Mutating a minibinder against a glutaredoxin family protein

The target was a glutaredoxin family protein from Actinomycetes: MPAALPRIVLVGKPGCHLCEAARATVARVAADTGEEWVEHSILDDQQLHERYWERIPVLLVDGVQVDYWHVDEQRMRAALARGRRL

The starting design was a 79-residue minibinder: SLRRLLMKVIRLIKKGLLSAKEIKEYAQMIADEAEAEGYFEEAEKMRNFVELVKDVDDEKNLAEDLYALARYMMKKYFQ

Modelled complex:
């Protein structure tokens, strides 16, 4: 069975102070909700750099931008709740 | 004006002319001016940045952070 892609993607870079704060929030909410997450650095991906360098950190849930610069926990939880319905 | 302040900050950062202290001071000025001109979401986000970095002295990363924030606000509201 192929590995499922994480629903939660945080786009940032090393040394970005807003990214450090966002990472802490994302990690906590992901653990609380049982969701996996991944972080991508704009330093490692030219397309991510071109698209997001001004907005990092960017939180994507199911491919949709939920927040930028500051991750609001309630908005993140709401976005995760919408996609999990079956 | 917020536009003139953003243009000034972008120019100064590009020239490498701001200390860590000055970067934090300009970030606060941007937050105040954004609120005064009714850009409340950006003012709040900028105030969060100021609080987050109040004890940070990493000049290079502070400059990169503020430059990106300033460039995005210029693009979003003044291009």
């Amino acid at each position: 069975m192929p590995a499922a892609l994480p629903r939660i993607v945080l786009v940032g870079k090393p040394g970005c102070h807003l990214c450090e704060a966002a990472r802490a929030t994302v990690a906590r909410v992901a653990a609380d909700t049982g969701e996996e997450w991944v972080e991508h650095s704009i330093l490692d991906d030219q397309q991510l750099h071109e698209r997001y360098w001004e907005r990092i950190p960017v939180l994507l849930v199911d491919g949709v931008q939920v927040d930028y610069w500051h991750v609001d926990e309630q908005r993140m939880r709401a976005a995760l709740a919408r996609g999990r319905r079956l | 004006s917020l536009r003139r302040l953003l243009m000034k900050v972008i120019r100064l950062i590009k020239k490498g002319l701001l200390s860590a202290k000055e970067i934090k001071e300009y970030a606060q000025m941007i937050a105040d001016e954004a609120e005064a001109e009714g850009y409340f979401e950006e003012a709040e986000k900028m105030r969060n940045f100021v609080e987050l970095v109040k004890d940070v002295d990493d000049e290079k990363n502070l400059a990169e952070d503020l430059y990106a924030l300033a460039r995005y606000m210029m693009k979003k509201y003044f291009q």

All structures and binding effects described here were computed, and none was measured.

The binder met the target with helices 3 and 4 and the loop between them. Its Phe49, Leu52, Val53, Val56, Asp65 and Leu69 gathered around the target's His17 and Leu18, at the start of a helix. Further along the binder's helix 4, Tyr67, Ala68, Arg71, Tyr72 and Met73 covered a patch including the target's Trp53, Glu54 and Trp69. The binder's Lys45, Glu64 and Lys75 formed salt bridges with the target's Asp67, Lys13 and Glu54, respectively. Each mutant was compared with the working design, the best one up to that point.

1. D65E, in helix 4, was predicted to bind far better and became the working design. Aspartate had hydrogen-bonded to the backbone of the target's His17. Glutamate kept that bond, added others to the target's Leu18 backbone and His17 side chain, and rested against Cys16 and His17. Its extra methylene probably let the carboxylate reach the free backbone NH groups that begin a helix, a favorable setting for negative charge. Elsewhere, the binder's Glu42 and Lys45 gained hydrogen bonds to the target's Tyr68 and His70 backbone, respectively.

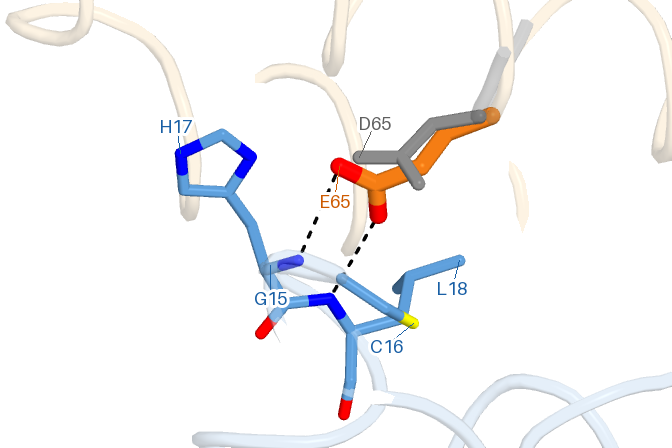
D65E, with the old side chain in gray, the new one in orange and the target's Gly15, Cys16, His17 and Leu18 in blue. In every panel, a dashed line is a polar contact in that particular model; the discussion ignores those that don't recur across predictions.

2. Y72R, in helix 4, underperformed badly in silico. Tyrosine had lain against the target's Glu54, Arg55, Tyr68 and Trp69. Arginine lost Tyr68 and brought a positive charge close to Arg55, so repulsion was a plausible cause. The binder's Lys45 also lost its bond to the target's His70 backbone.

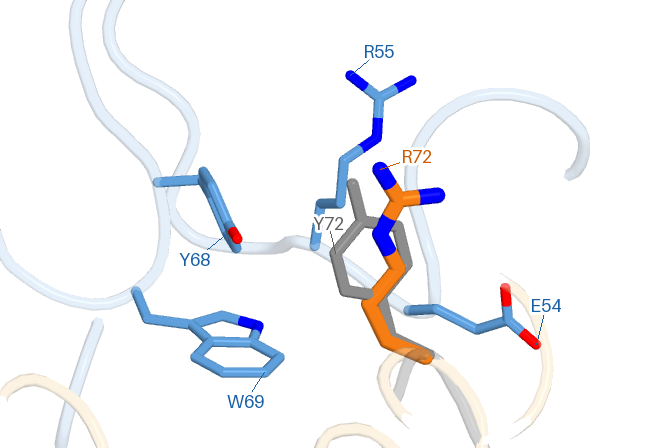
Y72R beside the target's Glu54, Arg55, Tyr68 and Trp69.

3. For F49L, in helix 3, the predicted effect was strongly negative. Both side chains touched the target's Leu18, but the binder's neighboring Leu52 lost contact with the target's His17. Although leucine is also hydrophobic, it may have filled the space less well than the broad ring, letting the surrounding side chains shift.

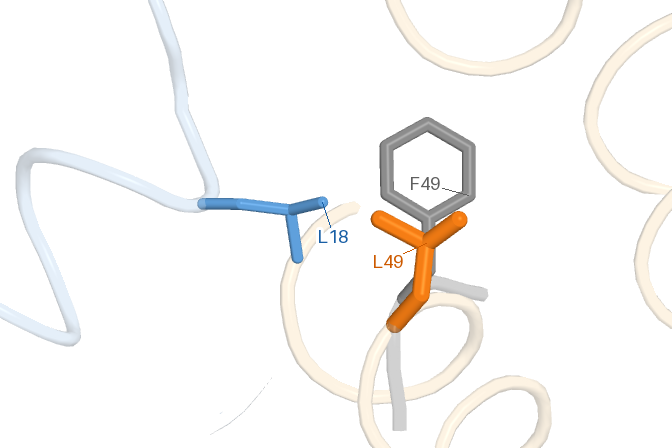
F49L with the target's Leu18.

4. Y72F, in helix 4, was expected to be a weaker binder. Phenylalanine kept all of tyrosine's contacts, with the target's Glu54, Arg55, Tyr68 and Trp69, so these did not explain the decline. Only the hydroxyl had been removed, which suggested that a polar tip suited this partly charged site.

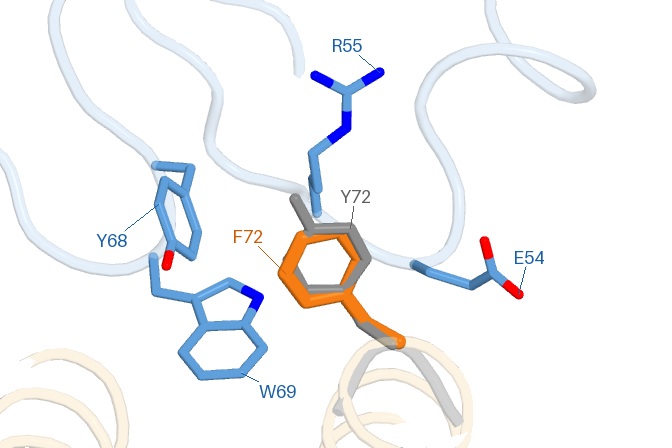
Y72F among the target's Glu54, Arg55, Tyr68 and Trp69.

5. D58Y, in the loop before helix 4, was predicted to bind worse. Aspartate had only grazed the target's His17, and tyrosine found no lasting partner, while the binder's Asn61 lost contact with the target's Gly15. Aspartate often stabilizes turns, so the cost may have come through the loop's shape.

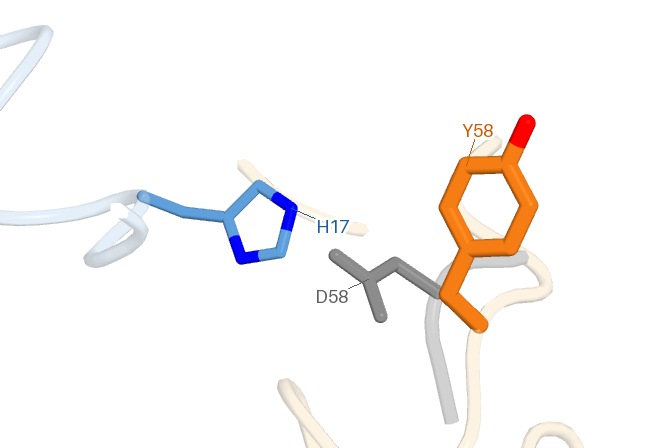
D58Y near the target's His17.

6. R71K, in helix 4, performed about the same in silico and was not kept. Arginine had touched the target's Trp53 and Glu54, whereas lysine, also positive, touched only Trp53. The Glu54 contact apparently contributed little.

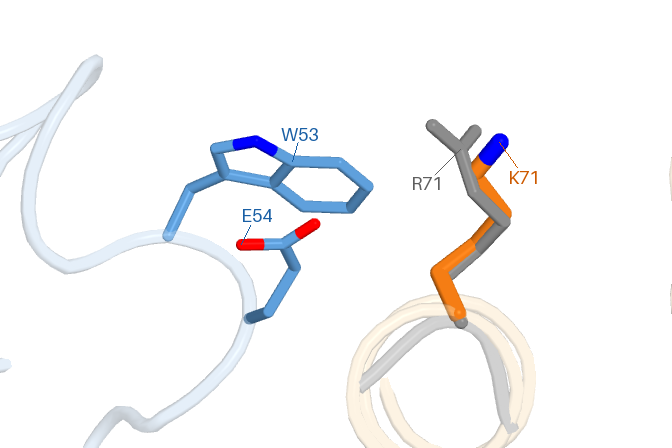
R71K beside the target's Trp53 and Glu54.

7. With E42R, in helix 3, the design was expected to be a much weaker binder. Glutamate had hydrogen-bonded to the target's Tyr68 and leaned on Trp69, but arginine merely brushed Tyr68. The binder's Lys45 also lost its bond to the target's His70 backbone. Reversing the charge probably removed a useful hydrogen-bond acceptor and may have repelled Lys45, one turn along the helix.

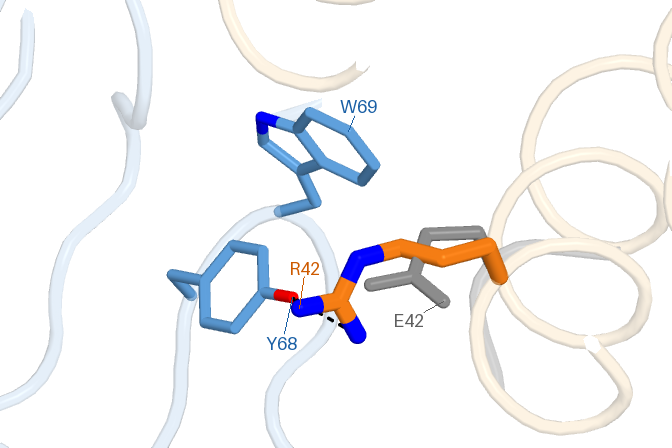
E42R with the target's Tyr68 and Trp69.

8. The predicted effect of V56K, in the loop after helix 3, was neutral, and valine stayed. Lysine touched the target's His17 as valine had. The binder's Asp58 gained a hydrogen bond to that histidine and its Glu65 lost one, perhaps an even trade. The binder's Lys45 again lost its bond to the target's His70 backbone, so losing this bond was not necessarily costly.

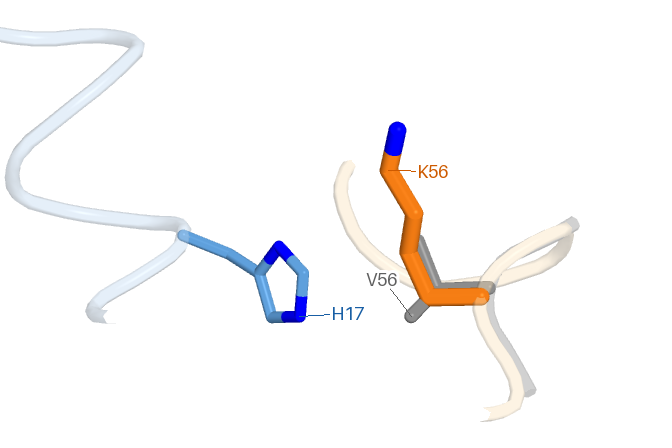
V56K next to the target's His17.

9. A68V, in helix 4, was predicted to bind far worse. Valine touched the target's Trp53 and Glu54, as alanine had, but the binder's Asn61 and Tyr67 came away from the target's Gly15 and Trp53, respectively. The extra bulk probably wedged the helix off a closely fitting surface. Valine's branching next to the backbone also suits helices poorly.

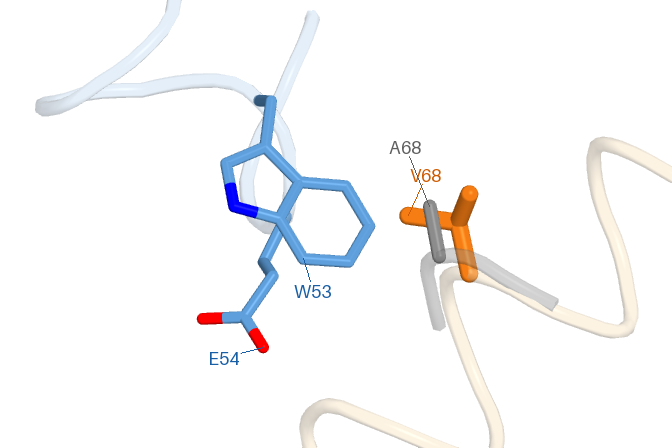
A68V against the target's Trp53 and Glu54.

10. L52F, in helix 3, underperformed by a wide margin in silico. Leucine had nestled against the target's His17, Leu18 and Ala21. Phenylalanine kept Leu18 and Ala21 but exchanged His17 for the target's His70, whose backbone bond to the binder's Lys45 disappeared. The ring seemed too large to sit where leucine had.

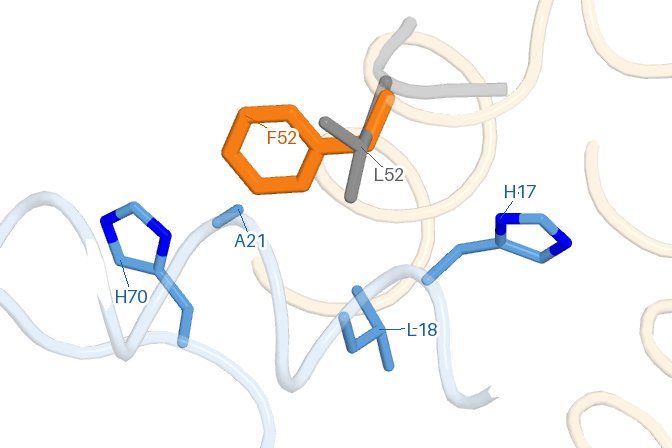
L52F with the target's His17, Leu18, Ala21 and His70.

11. L62F, in helix 4, had a strongly negative predicted effect. Leucine had hardly reached the target's His17, whereas phenylalanine pressed against it, and the binder's Asp58 gained a hydrogen bond to it. However, the binder's Val53 and Val56 lost that histidine, and its Asn61 lost the target's Gly15. The new contact probably came from crowding out neighbors that already fitted.

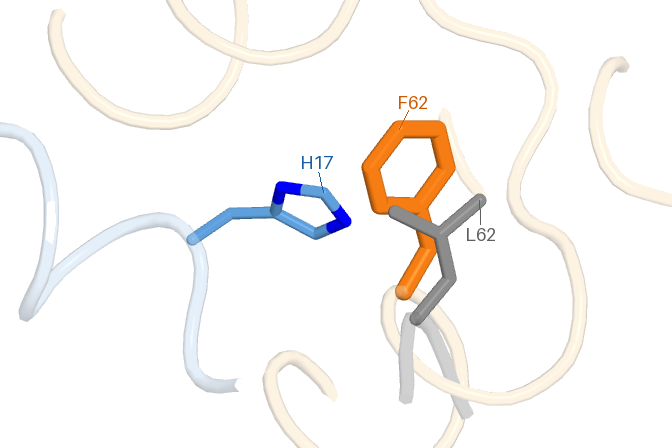
L62F near the target's His17.

12. L69M, in helix 4, was expected to be a much stronger binder and joined D65E in the working design. Methionine touched the target's Leu18 and Trp69, just as leucine had, so the contacts alone did not explain the gain. Its unbranched, flexible chain may have fitted between them more snugly, and its polarizable sulfur can interact favorably with aromatic rings.

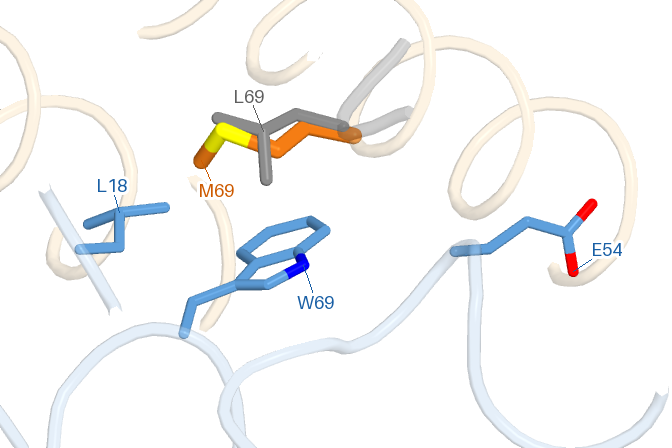
L69M with the target's Leu18, Glu54 and Trp69.

13. E64Q, in helix 4, was predicted to bind about as well as the working design and was not adopted. The salt bridge to the target's Lys13 became a hydrogen bond. A neutral polar partner seemed sufficient, as is often the case where water screens charges.

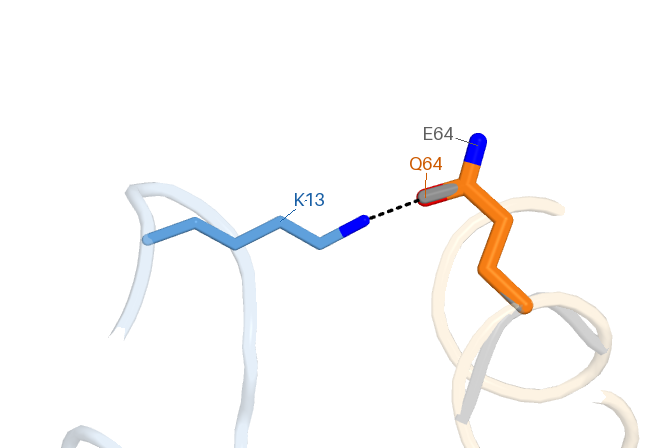
E64Q opposite the target's Lys13.

14. L52I, in helix 3, left predicted binding essentially unchanged, so leucine remained. Isoleucine held on to the target's His17 and Ala21 but lost Leu18. Alongside the phenylalanine mutant, this suggested that modest size and contact with His17 mattered more here than contact with Leu18.

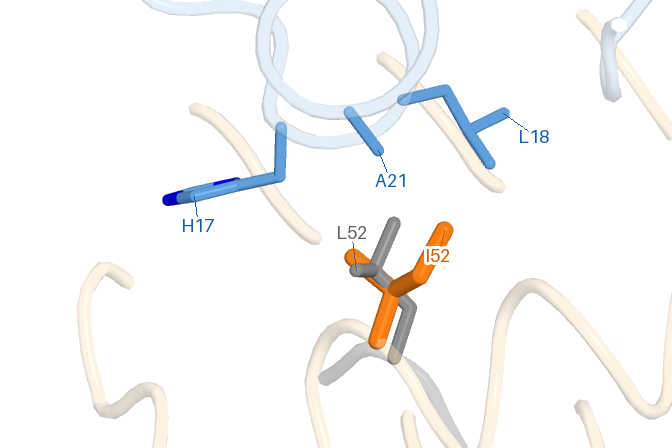
L52I with the target's His17, Leu18 and Ala21.

15. E65R, in helix 4, was predicted to bind much worse. Glutamate's hydrogen bonds to the target's His17 and Leu18 vanished. Arginine instead touched the target's Leu18 and Ile56 and bonded to its Trp53 backbone. The binder's Lys75 gained close contact with the target's Glu54, but its Val53 and Asp58 lost the target's His17, and its Asn61 lost Gly15. Arginine cannot accept hydrogen bonds from backbone NH groups, which probably explained its move away.

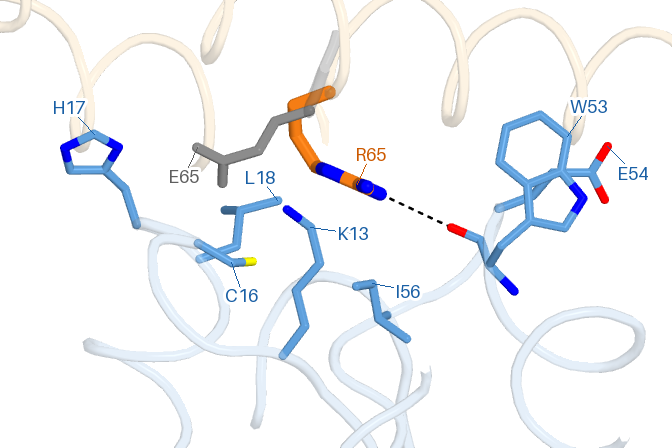
E65R among the target's Lys13, Cys16, His17, Leu18, Trp53, Glu54 and Ile56.

16. For R71T, in helix 4, the predicted effect was neutral, and arginine was retained. Threonine still touched the target's Trp53 and Glu54, and the binder's Lys75 made closer contact with that glutamate. With lysine also tolerated, this position appeared to need neither length nor positive charge.

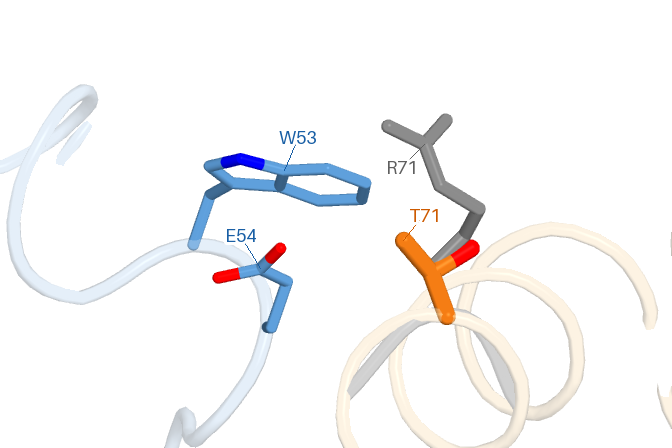
R71T beside the target's Trp53 and Glu54.

17. Y72E, in helix 4, matched the working design in silico and was not carried forward. Glutamate kept contact with the target's Glu54, Arg55 and Trp69 but lost Tyr68 and sat near the like charge of Glu54, which the binder's Arg71 no longer touched. A ring was therefore not essential, at least with L69M present. An oxygen-bearing tip near the target's Arg55 may have been what set tyrosine and glutamate apart from phenylalanine and arginine.

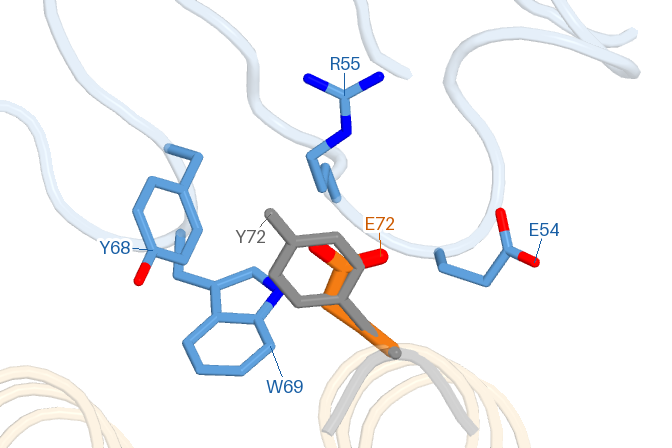
Y72E among the target's Glu54, Arg55, Tyr68 and Trp69.

18. E65M, in helix 4, was expected to be a far weaker binder. Methionine touched the target's His17 but made none of glutamate's hydrogen bonds, and the binder's Asp58 and Asn61 lost the target's His17 and Gly15, respectively. Since methionine has similar reach, the comparison suggested that this site needed the carboxylate as well as the length.

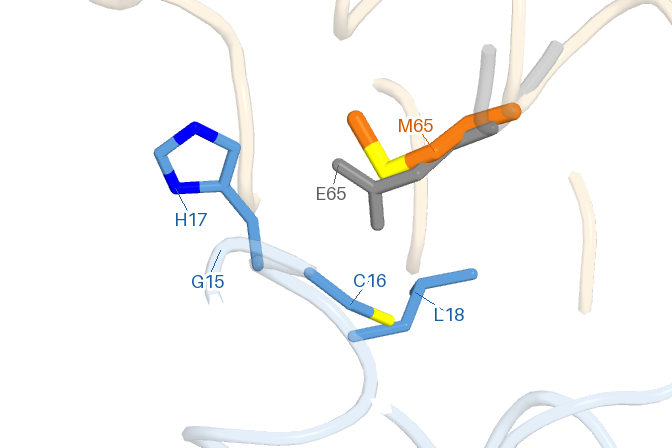
E65M with the target's Gly15, Cys16, His17 and Leu18.

The best design overall carried D65E and L69M. It was predicted to bind far better than the starting design, and its interface was modelled with confidence.

Its sequence was: SLRRLLMKVIRLIKKGLLSAKEIKEYAQMIADEAEAEGYFEEAEKMRNFVELVKDVDDEKNLAEELYAMARYMMKKYFQ

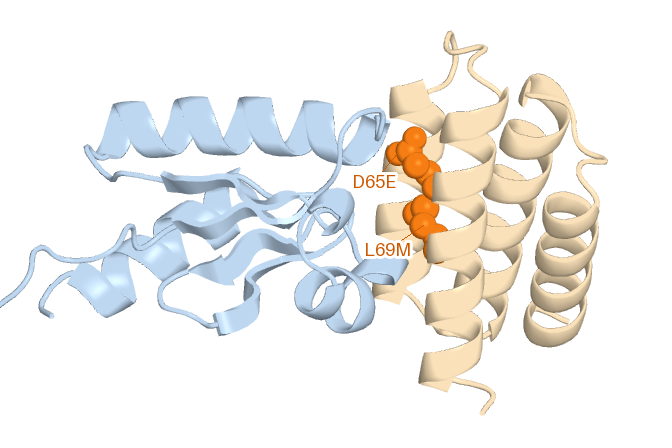
The whole final complex, with the target in pale blue, the binder in pale orange and the side chains changed from the start as orange spheres.

For this target, the predictions favored glutamate at binder position 65, reaching the backbone of the target's His17 and Leu18, and methionine at binder position 69, between the target's Leu18 and Trp69. Around these, they favored phenylalanine at binder position 49, leucine or isoleucine at 52, a small alanine at 68 and aspartate in the loop at 58. Toward the target's Tyr68 and Trp69, they favored glutamate at binder position 42 and tyrosine or glutamate at 72. The binder's Lys45 bridged to the target's Asp67 but was never itself varied, while binder positions 56, 64 and 71 tolerated the polar replacements tried.

The predictions argued against extra bulk at binder positions 52, 58, 62 and 68, a smaller side chain at 49, arginine at 42, 65 or 72, and a purely nonpolar side chain at 65 or 72. Overall, they favored a well-placed carboxylate at the start of the target's His17 helix, with hydrophobic side chains nearby that fitted without displacing their neighbors.